The target is the bacterial multiple antibiotic resistance protein MarA.

Target sequence: MEQQKEIVGKVLNYIEDNIEKEINVDKIAKNVGYSRFYLNRIFSECTGITIYKYLQSRRLTMAAEKLILSNEPITKIAYEAGYDSQQAFTLAFKQLYLYPPKIYRSMGVFVPKQNRISLCGNFNNTRYNLFISMFKEMAA

Starting minibinder sequence: MKALIEWDEDNIIKIKYGDKEEIYEVNSLEEAAEVILESSKRGGFKPDFPKGRAPLTNEELDEFLKLYLEALKKQ

All structures and outcomes here are predictions from a modelled interface, not measurements.

## Mutant 1: position 68

Mutating tyrosine 68 to leucine in the binder's second helix makes the modelled interface deteriorate sharply against the starting design, which is the initial reference. Tyr68 rests against target Val109, whereas the mutant has no reliable predicted placement. The smaller leucine may not fill the ring's space.

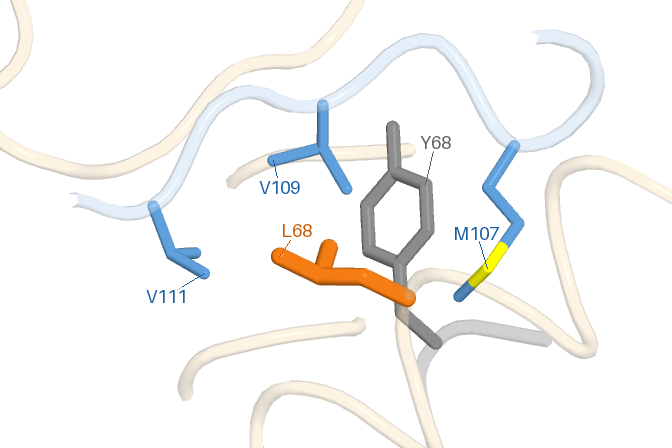
Tyrosine 68 to leucine, overlaid on the reference pose, with the old side chain gray, the new one orange, and target Met107, Val109 and Val111 blue. Here and below, any dashes link polar atoms that lie close in one sampled model; only those that persist from model to model count as bonds in the text.

## Mutant 2: positions 65 and 69

With leucine 65 to phenylalanine and leucine 69 to methionine, both in helix 2, the modelled interface deteriorates greatly. In the reference, Leu65 meets target Tyr104 and Val111, and Leu69 meets target Tyr99 and Met107. The mutant's placement is uncertain. Both replacements are hydrophobic, which suggests a problem of shape.

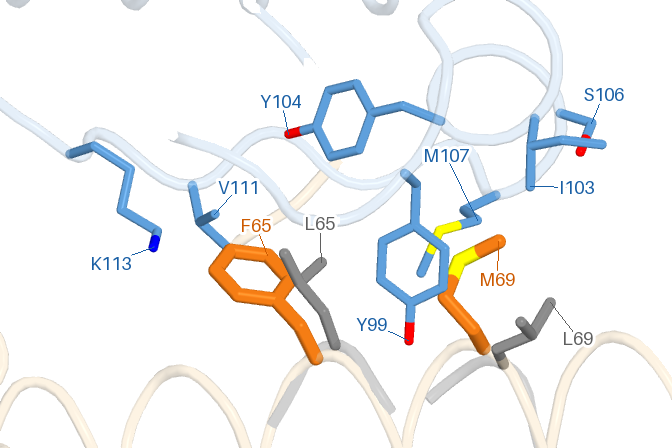
Leucine 65 to phenylalanine and leucine 69 to methionine, overlaid near target Tyr99, Tyr104, Met107 and Val111.

## Mutant 3: positions 4 and 49

Leucine 4 to lysine in strand 1 accompanies phenylalanine 49 to tryptophan in a loop, and the modelled interface deteriorates severely. Leu4 originally touches target Phe135, while Phe49 lies against target Val111 and Pro112 and shares a backbone hydrogen bond with target Phe110. No dependable pose emerges, and either the added charge or the larger ring could be responsible.

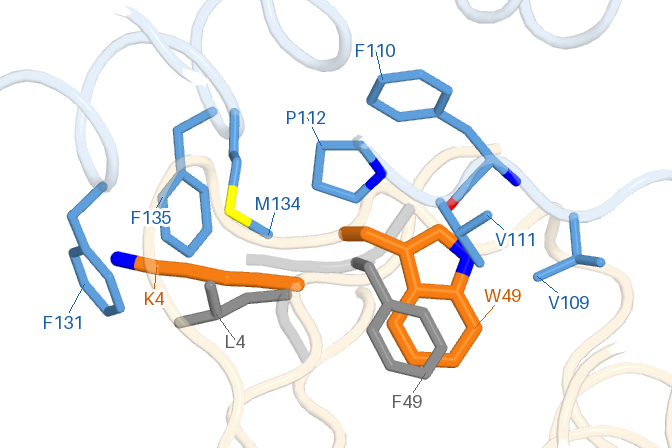
Leucine 4 to lysine and phenylalanine 49 to tryptophan, overlaid near target Phe110, Val111, Pro112 and Phe135.

## Mutant 4: position 68

The modelled interface deteriorates steeply on changing tyrosine 68 to phenylalanine. The ring that meets target Val109 is retained, yet the binder cannot be placed reliably. Leucine also lacks the hydroxyl, so this group may matter, although the contacts do not show why.

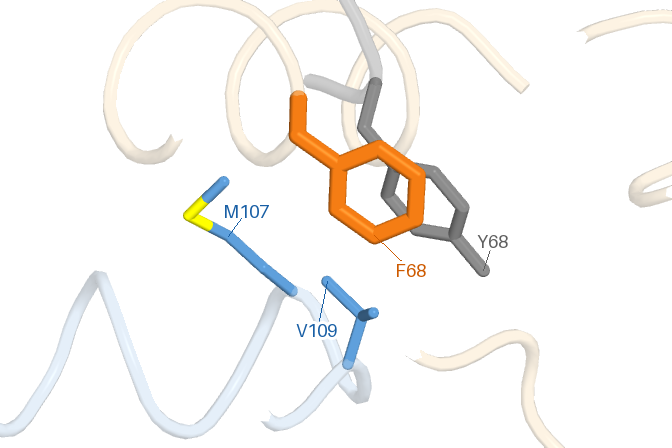
Tyrosine 68 to phenylalanine, overlaid near target Met107 and Val109.

## Mutant 5: positions 4 and 52

Combining leucine 4 to phenylalanine with glycine 52 to isoleucine causes a large deterioration of the modelled interface. Leu4 contacts target Phe135, loop residue Gly52 has no persistent partner, and the mutant's contacts are unresolved. Isoleucine might restrict a backbone shape that glycine allows, but its effect is not isolated.

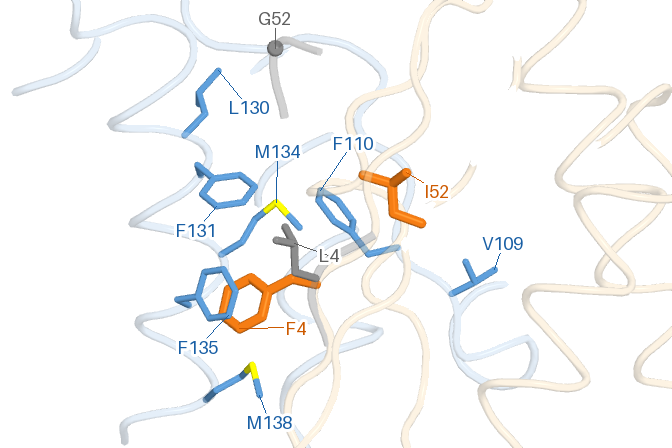
Leucine 4 to phenylalanine and glycine 52 to isoleucine, overlaid near target Phe110, Met134 and Phe135.

## Mutant 6: position 65

Leucine 65 to isoleucine makes the modelled interface deteriorate greatly. Leucine's fit against target Tyr104 and Val111 gives way to an uncertain pose. Because the side chains are isomers, branching close to the helix backbone is a plausible cause.

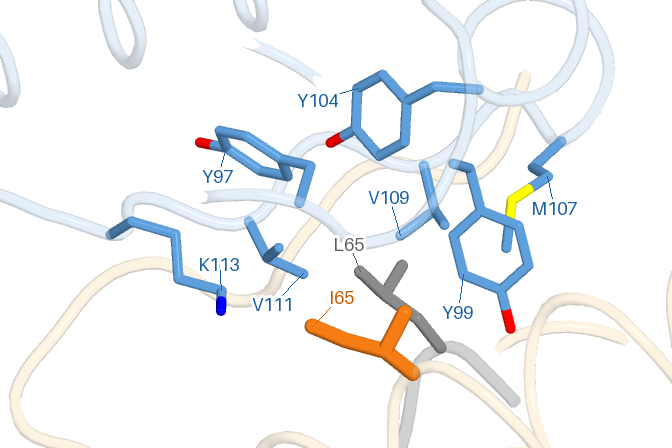
Leucine 65 to isoleucine, overlaid near target Tyr104 and Val111.

## Mutant 7: position 72

On mutating leucine 72 to arginine, late in helix 2, the modelled interface deteriorates. Leu72 sits against target Met107, and the mutant yields no trustworthy placement. A charged group probably suits this nonpolar contact poorly.

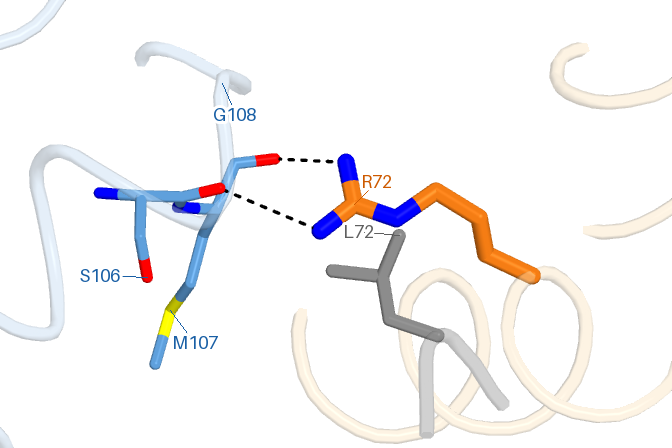
Leucine 72 to arginine beside target Ser106, Met107 and Gly108.

## Mutant 8: positions 3 and 51

Alanine 3 to isoleucine in strand 1 is paired with lysine 51 to tyrosine in the loop, and the modelled interface deteriorates sharply. Ala3 makes no lasting contact, and Lys51 only grazes target Asn115 and Met134. With the mutant's pose unresolved, these sparse contacts do not explain the loss.

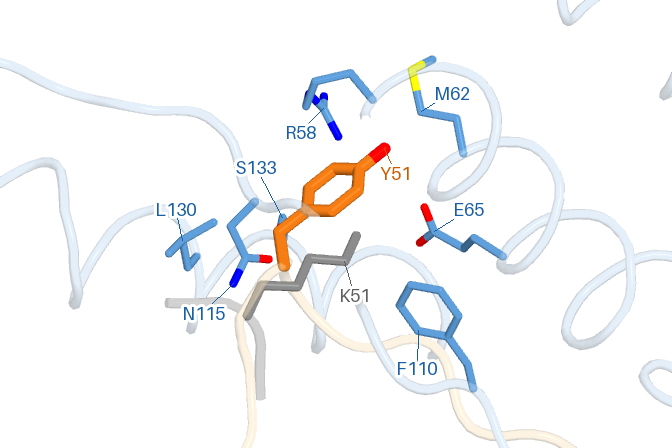
Lysine 51 to tyrosine, overlaid near target Phe110, Asn115 and Leu130.

## Mutant 9: positions 4 and 61

The modelled interface deteriorates severely with leucine 4 to phenylalanine plus leucine 61 to glycine. In the reference, Leu4 meets target Phe135, and Leu61 lies against target Val111 and Lys113. The mutant has no clear placement. Glycine removes a packing side chain and may loosen helix 2, though Phe4 could also contribute.

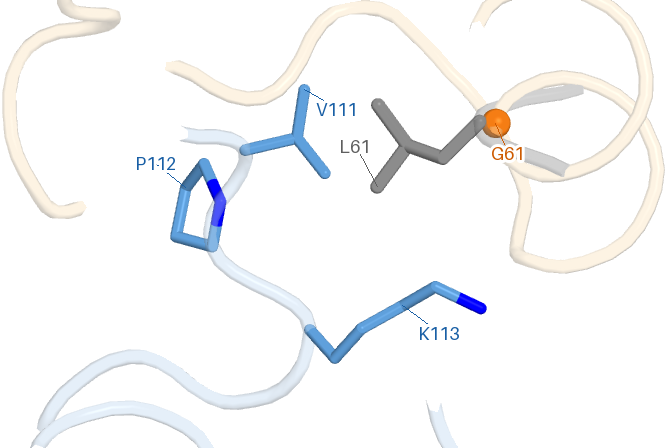
Leucine 61 to glycine, overlaid near target Val111, Pro112 and Lys113.

## Mutant 10: positions 3 and 48

Alanine 3 to glutamate, together with aspartate 48 to glutamate in strand 5, makes the modelled interface deteriorate greatly. Ala3 has no regular partner, while Asp48 lies near the similarly charged target Glu65. Glutamate could preserve that repulsion, but the paired mutations and uncertain pose leave the cause open.

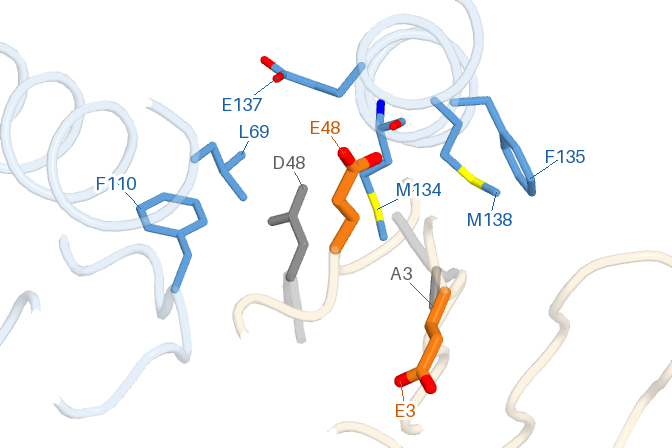
Alanine 3 to glutamate and aspartate 48 to glutamate, overlaid near target Leu69, Phe110 and Phe135.

## Mutant 11: position 46

Changing lysine 46 to glutamate in strand 5 brings a steep deterioration of the modelled interface. Lys46 rests on target Ile68 and hydrogen bonds to its backbone, whereas the mutant cannot be positioned with confidence. Glutamate is shorter and its side chain cannot donate such a bond, which may explain the loss.

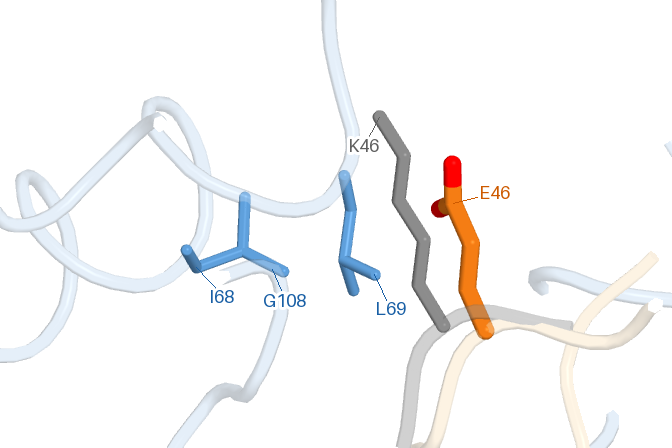
Lysine 46 to glutamate, overlaid near target Ile68, Leu69 and Gly108.

## Mutant 12: position 51

With lysine 51 to aspartate, the modelled interface improves. Where lysine only brushes target Asn115 and Met134, aspartate settles against Asn115 and hydrogen bonds to the backbone of target Arg116. An acidic hydrogen bond acceptor appears to suit this target loop, although the binder's pose also shifts. This mutant becomes the reference.

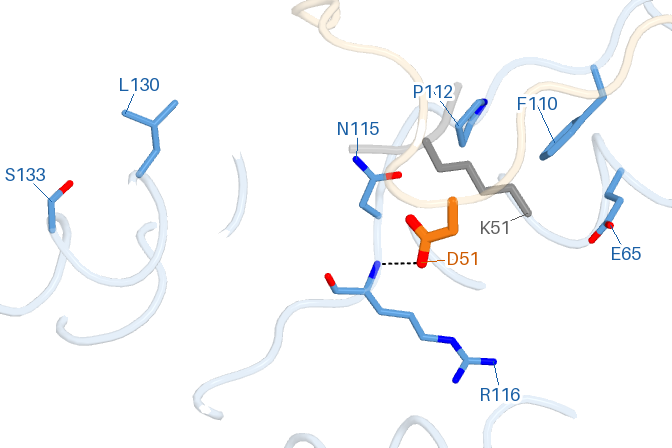
Lysine 51 to aspartate beside target Pro112, Asn115 and Arg116.

## Mutant 13: positions 50 and 58

Proline 50 to tyrosine in the loop and asparagine 58 to tyrosine in helix 2 together make the modelled interface deteriorate sharply. Pro50 has no consistent contact, but Asn58 touches target Lys113 and forms hydrogen bonds involving each residue's backbone. The mutant's pose is unreliable, perhaps because of crowding at Lys113 or lost loop rigidity.

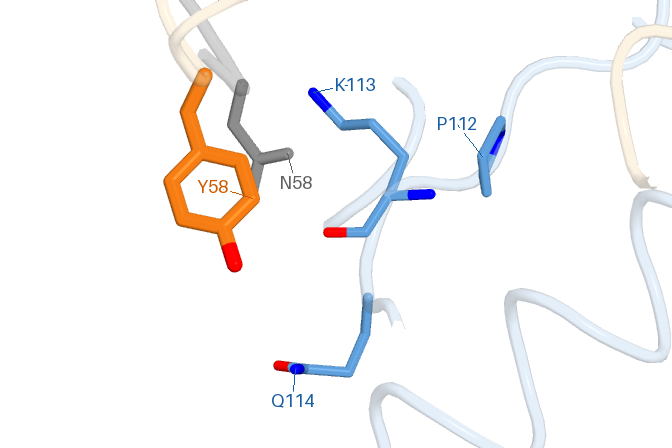
Asparagine 58 to tyrosine, overlaid near target Pro112, Lys113 and Gln114.

## Mutant 14: position 48

Mutating aspartate 48 to tyrosine improves the modelled interface greatly. Aspartate scarcely reaches target Leu69 and Phe110. Tyrosine lies against both, and also contacts and hydrogen bonds to target Glu65. Its ring likely covers the nonpolar patch while its hydroxyl serves the neighboring acid. This mutant is carried forward as the reference.

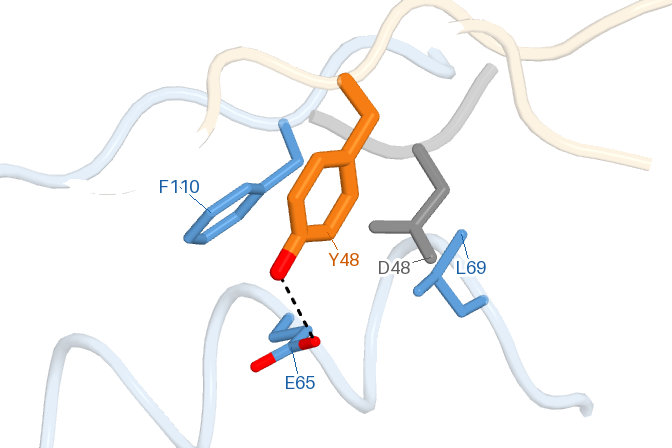
Aspartate 48 to tyrosine beside target Glu65, Leu69 and Phe110.

## Mutant 15: position 64

The modelled interface deteriorates severely on changing phenylalanine 64 to isoleucine in helix 2. Phe64 reaches target Val111, but isoleucine keeps no stable contact. The binder shifts, and its Gly52 loses a backbone hydrogen bond to target Asn115, suggesting that the ring helps support the overall arrangement.

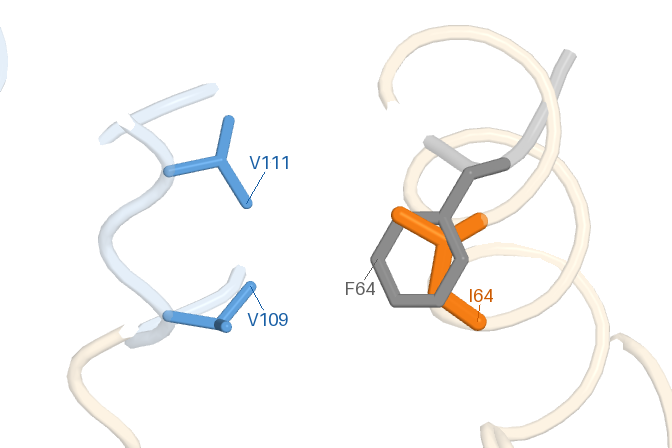
Phenylalanine 64 to isoleucine beside target Val109 and Val111.

## Mutant 16: positions 51 and 54

Aspartate 51 to glutamate is combined with alanine 54 to phenylalanine, both in the loop, and the modelled interface improves. Glu51 keeps aspartate's contacts with target Asn115 and Arg116 and adds a salt bridge to Arg116. Phe54 reaches target Pro112, where alanine has no lasting contact. These gains seem to outweigh the loss of the Gly52 hydrogen bond to target Asn115 and of Phe64's contact with target Val111. Neither mutation can be credited alone, and both enter the reference.

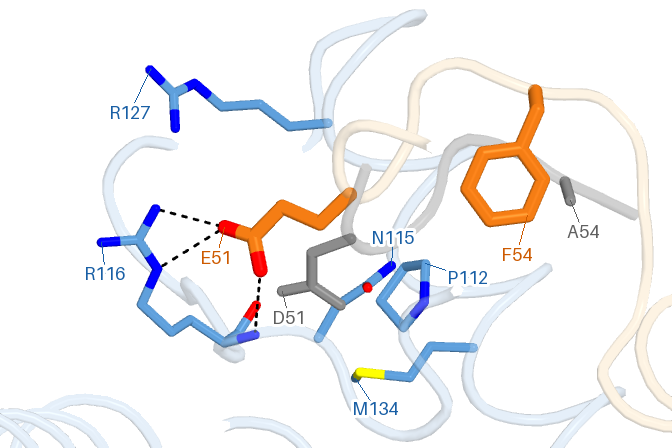
Aspartate 51 to glutamate and alanine 54 to phenylalanine beside target Pro112, Asn115 and Arg116.

## Mutant 17: position 51

With glutamate 51 to leucine, the modelled interface deteriorates. Leucine touches target Pro112 but gives up target Asn115 and Arg116, including the hydrogen bond and salt bridge. Nonpolar contact apparently does not compensate for these polar interactions.

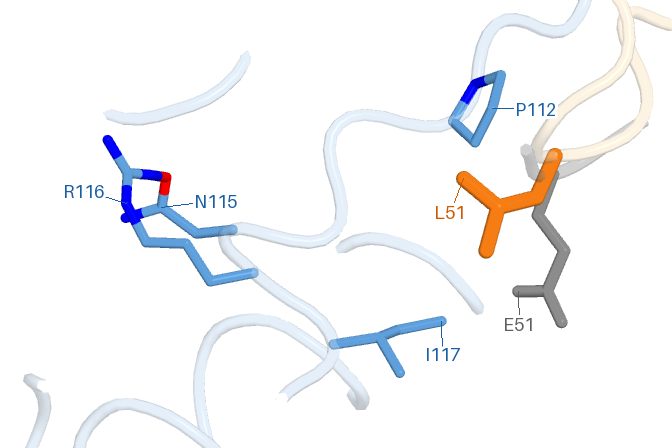
Glutamate 51 to leucine beside target Pro112, Asn115 and Arg116.

## Mutant 18: positions 51 and 65

Glutamate 51 to aspartate plus leucine 65 to phenylalanine makes the modelled interface deteriorate greatly. Asp51 keeps target Asn115 but loses Arg116, while Phe65 adds target Tyr97 and Met107 to leucine's partners. Elsewhere, binder Phe54 and Leu61 gain contact with target Val111 and Lys113, respectively, but binder Asn58 loses its packing against Lys113 and its bond to that residue's backbone. The larger ring may disturb nearby polar contacts, though its effect is not isolated.

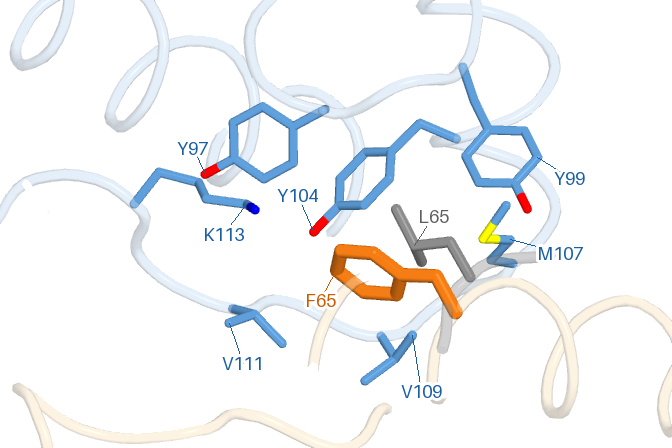
Leucine 65 to phenylalanine beside target Tyr97, Tyr104, Met107 and Val111.

## Mutant 19: position 48

On mutating tyrosine 48 to arginine, the modelled interface deteriorates sharply. Arginine forms a salt bridge with target Glu65 and still touches target Phe110, but lacks tyrosine's packing against target Glu65 and Leu69. Charge pairing seems a poor substitute for the ring's fit.

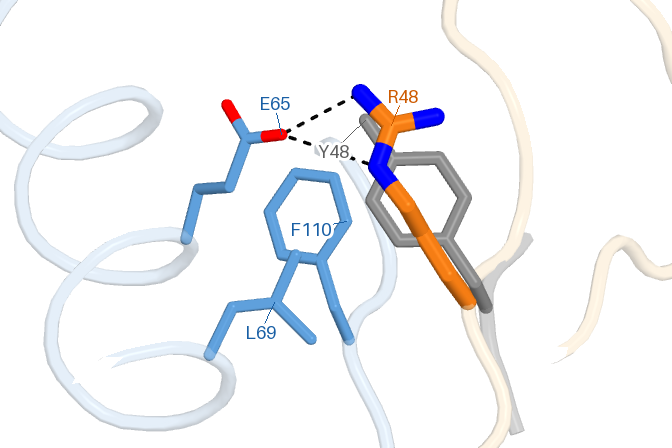
Tyrosine 48 to arginine beside target Glu65, Leu69 and Phe110.

## Final design and target preferences

Mutant 16 is the best design overall, with a confidently modelled interface that improves greatly on the start. Its net mutations are aspartate 48 to tyrosine, lysine 51 to glutamate and alanine 54 to phenylalanine.

Final sequence: MKALIEWDEDNIIKIKYGDKEEIYEVNSLEEAAEVILESSKRGGFKPYFPEGRFPLTNEELDEFLKLYLEALKKQ

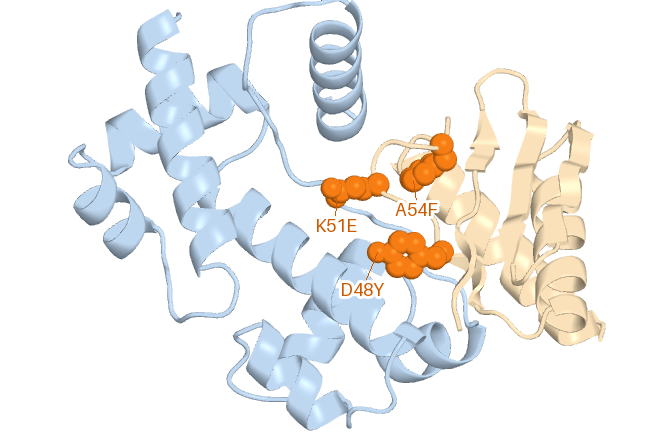
The final complex, with the target pale blue, the binder pale orange and side chains that differ from the start as orange spheres.

The predictions favor a binder that follows the target loop from Val109 to Arg116. Binder Pro47 and Phe49 pair with the backbone of target Phe110, and binder Lys46 bonds to the backbone of target Ile68. Position 48 favors tyrosine, which both hydrogen bonds to target Glu65 and covers target Leu69 and Phe110. Position 51 favors an acid facing target Asn115 and Arg116, with the best result from glutamate alongside binder Phe54.

On helix 2, the predictions favor Asn58 and Asp62 as polar partners for target Lys113, and leucines at 61, 65, 69 and 72 against target Tyr99, Tyr104, Met107 and Val111. They also favor keeping tyrosine at 68 and phenylalanine at 64, although the latter has no persistent target contact in the final model.

The models argue against reshaping this helical face, even conservatively, and against glutamate at 46, arginine at 48 or 72, and leucine at 51. Extra contacts or a new salt bridge do not assure better predicted binding when existing packing or hydrogen bonds are lost.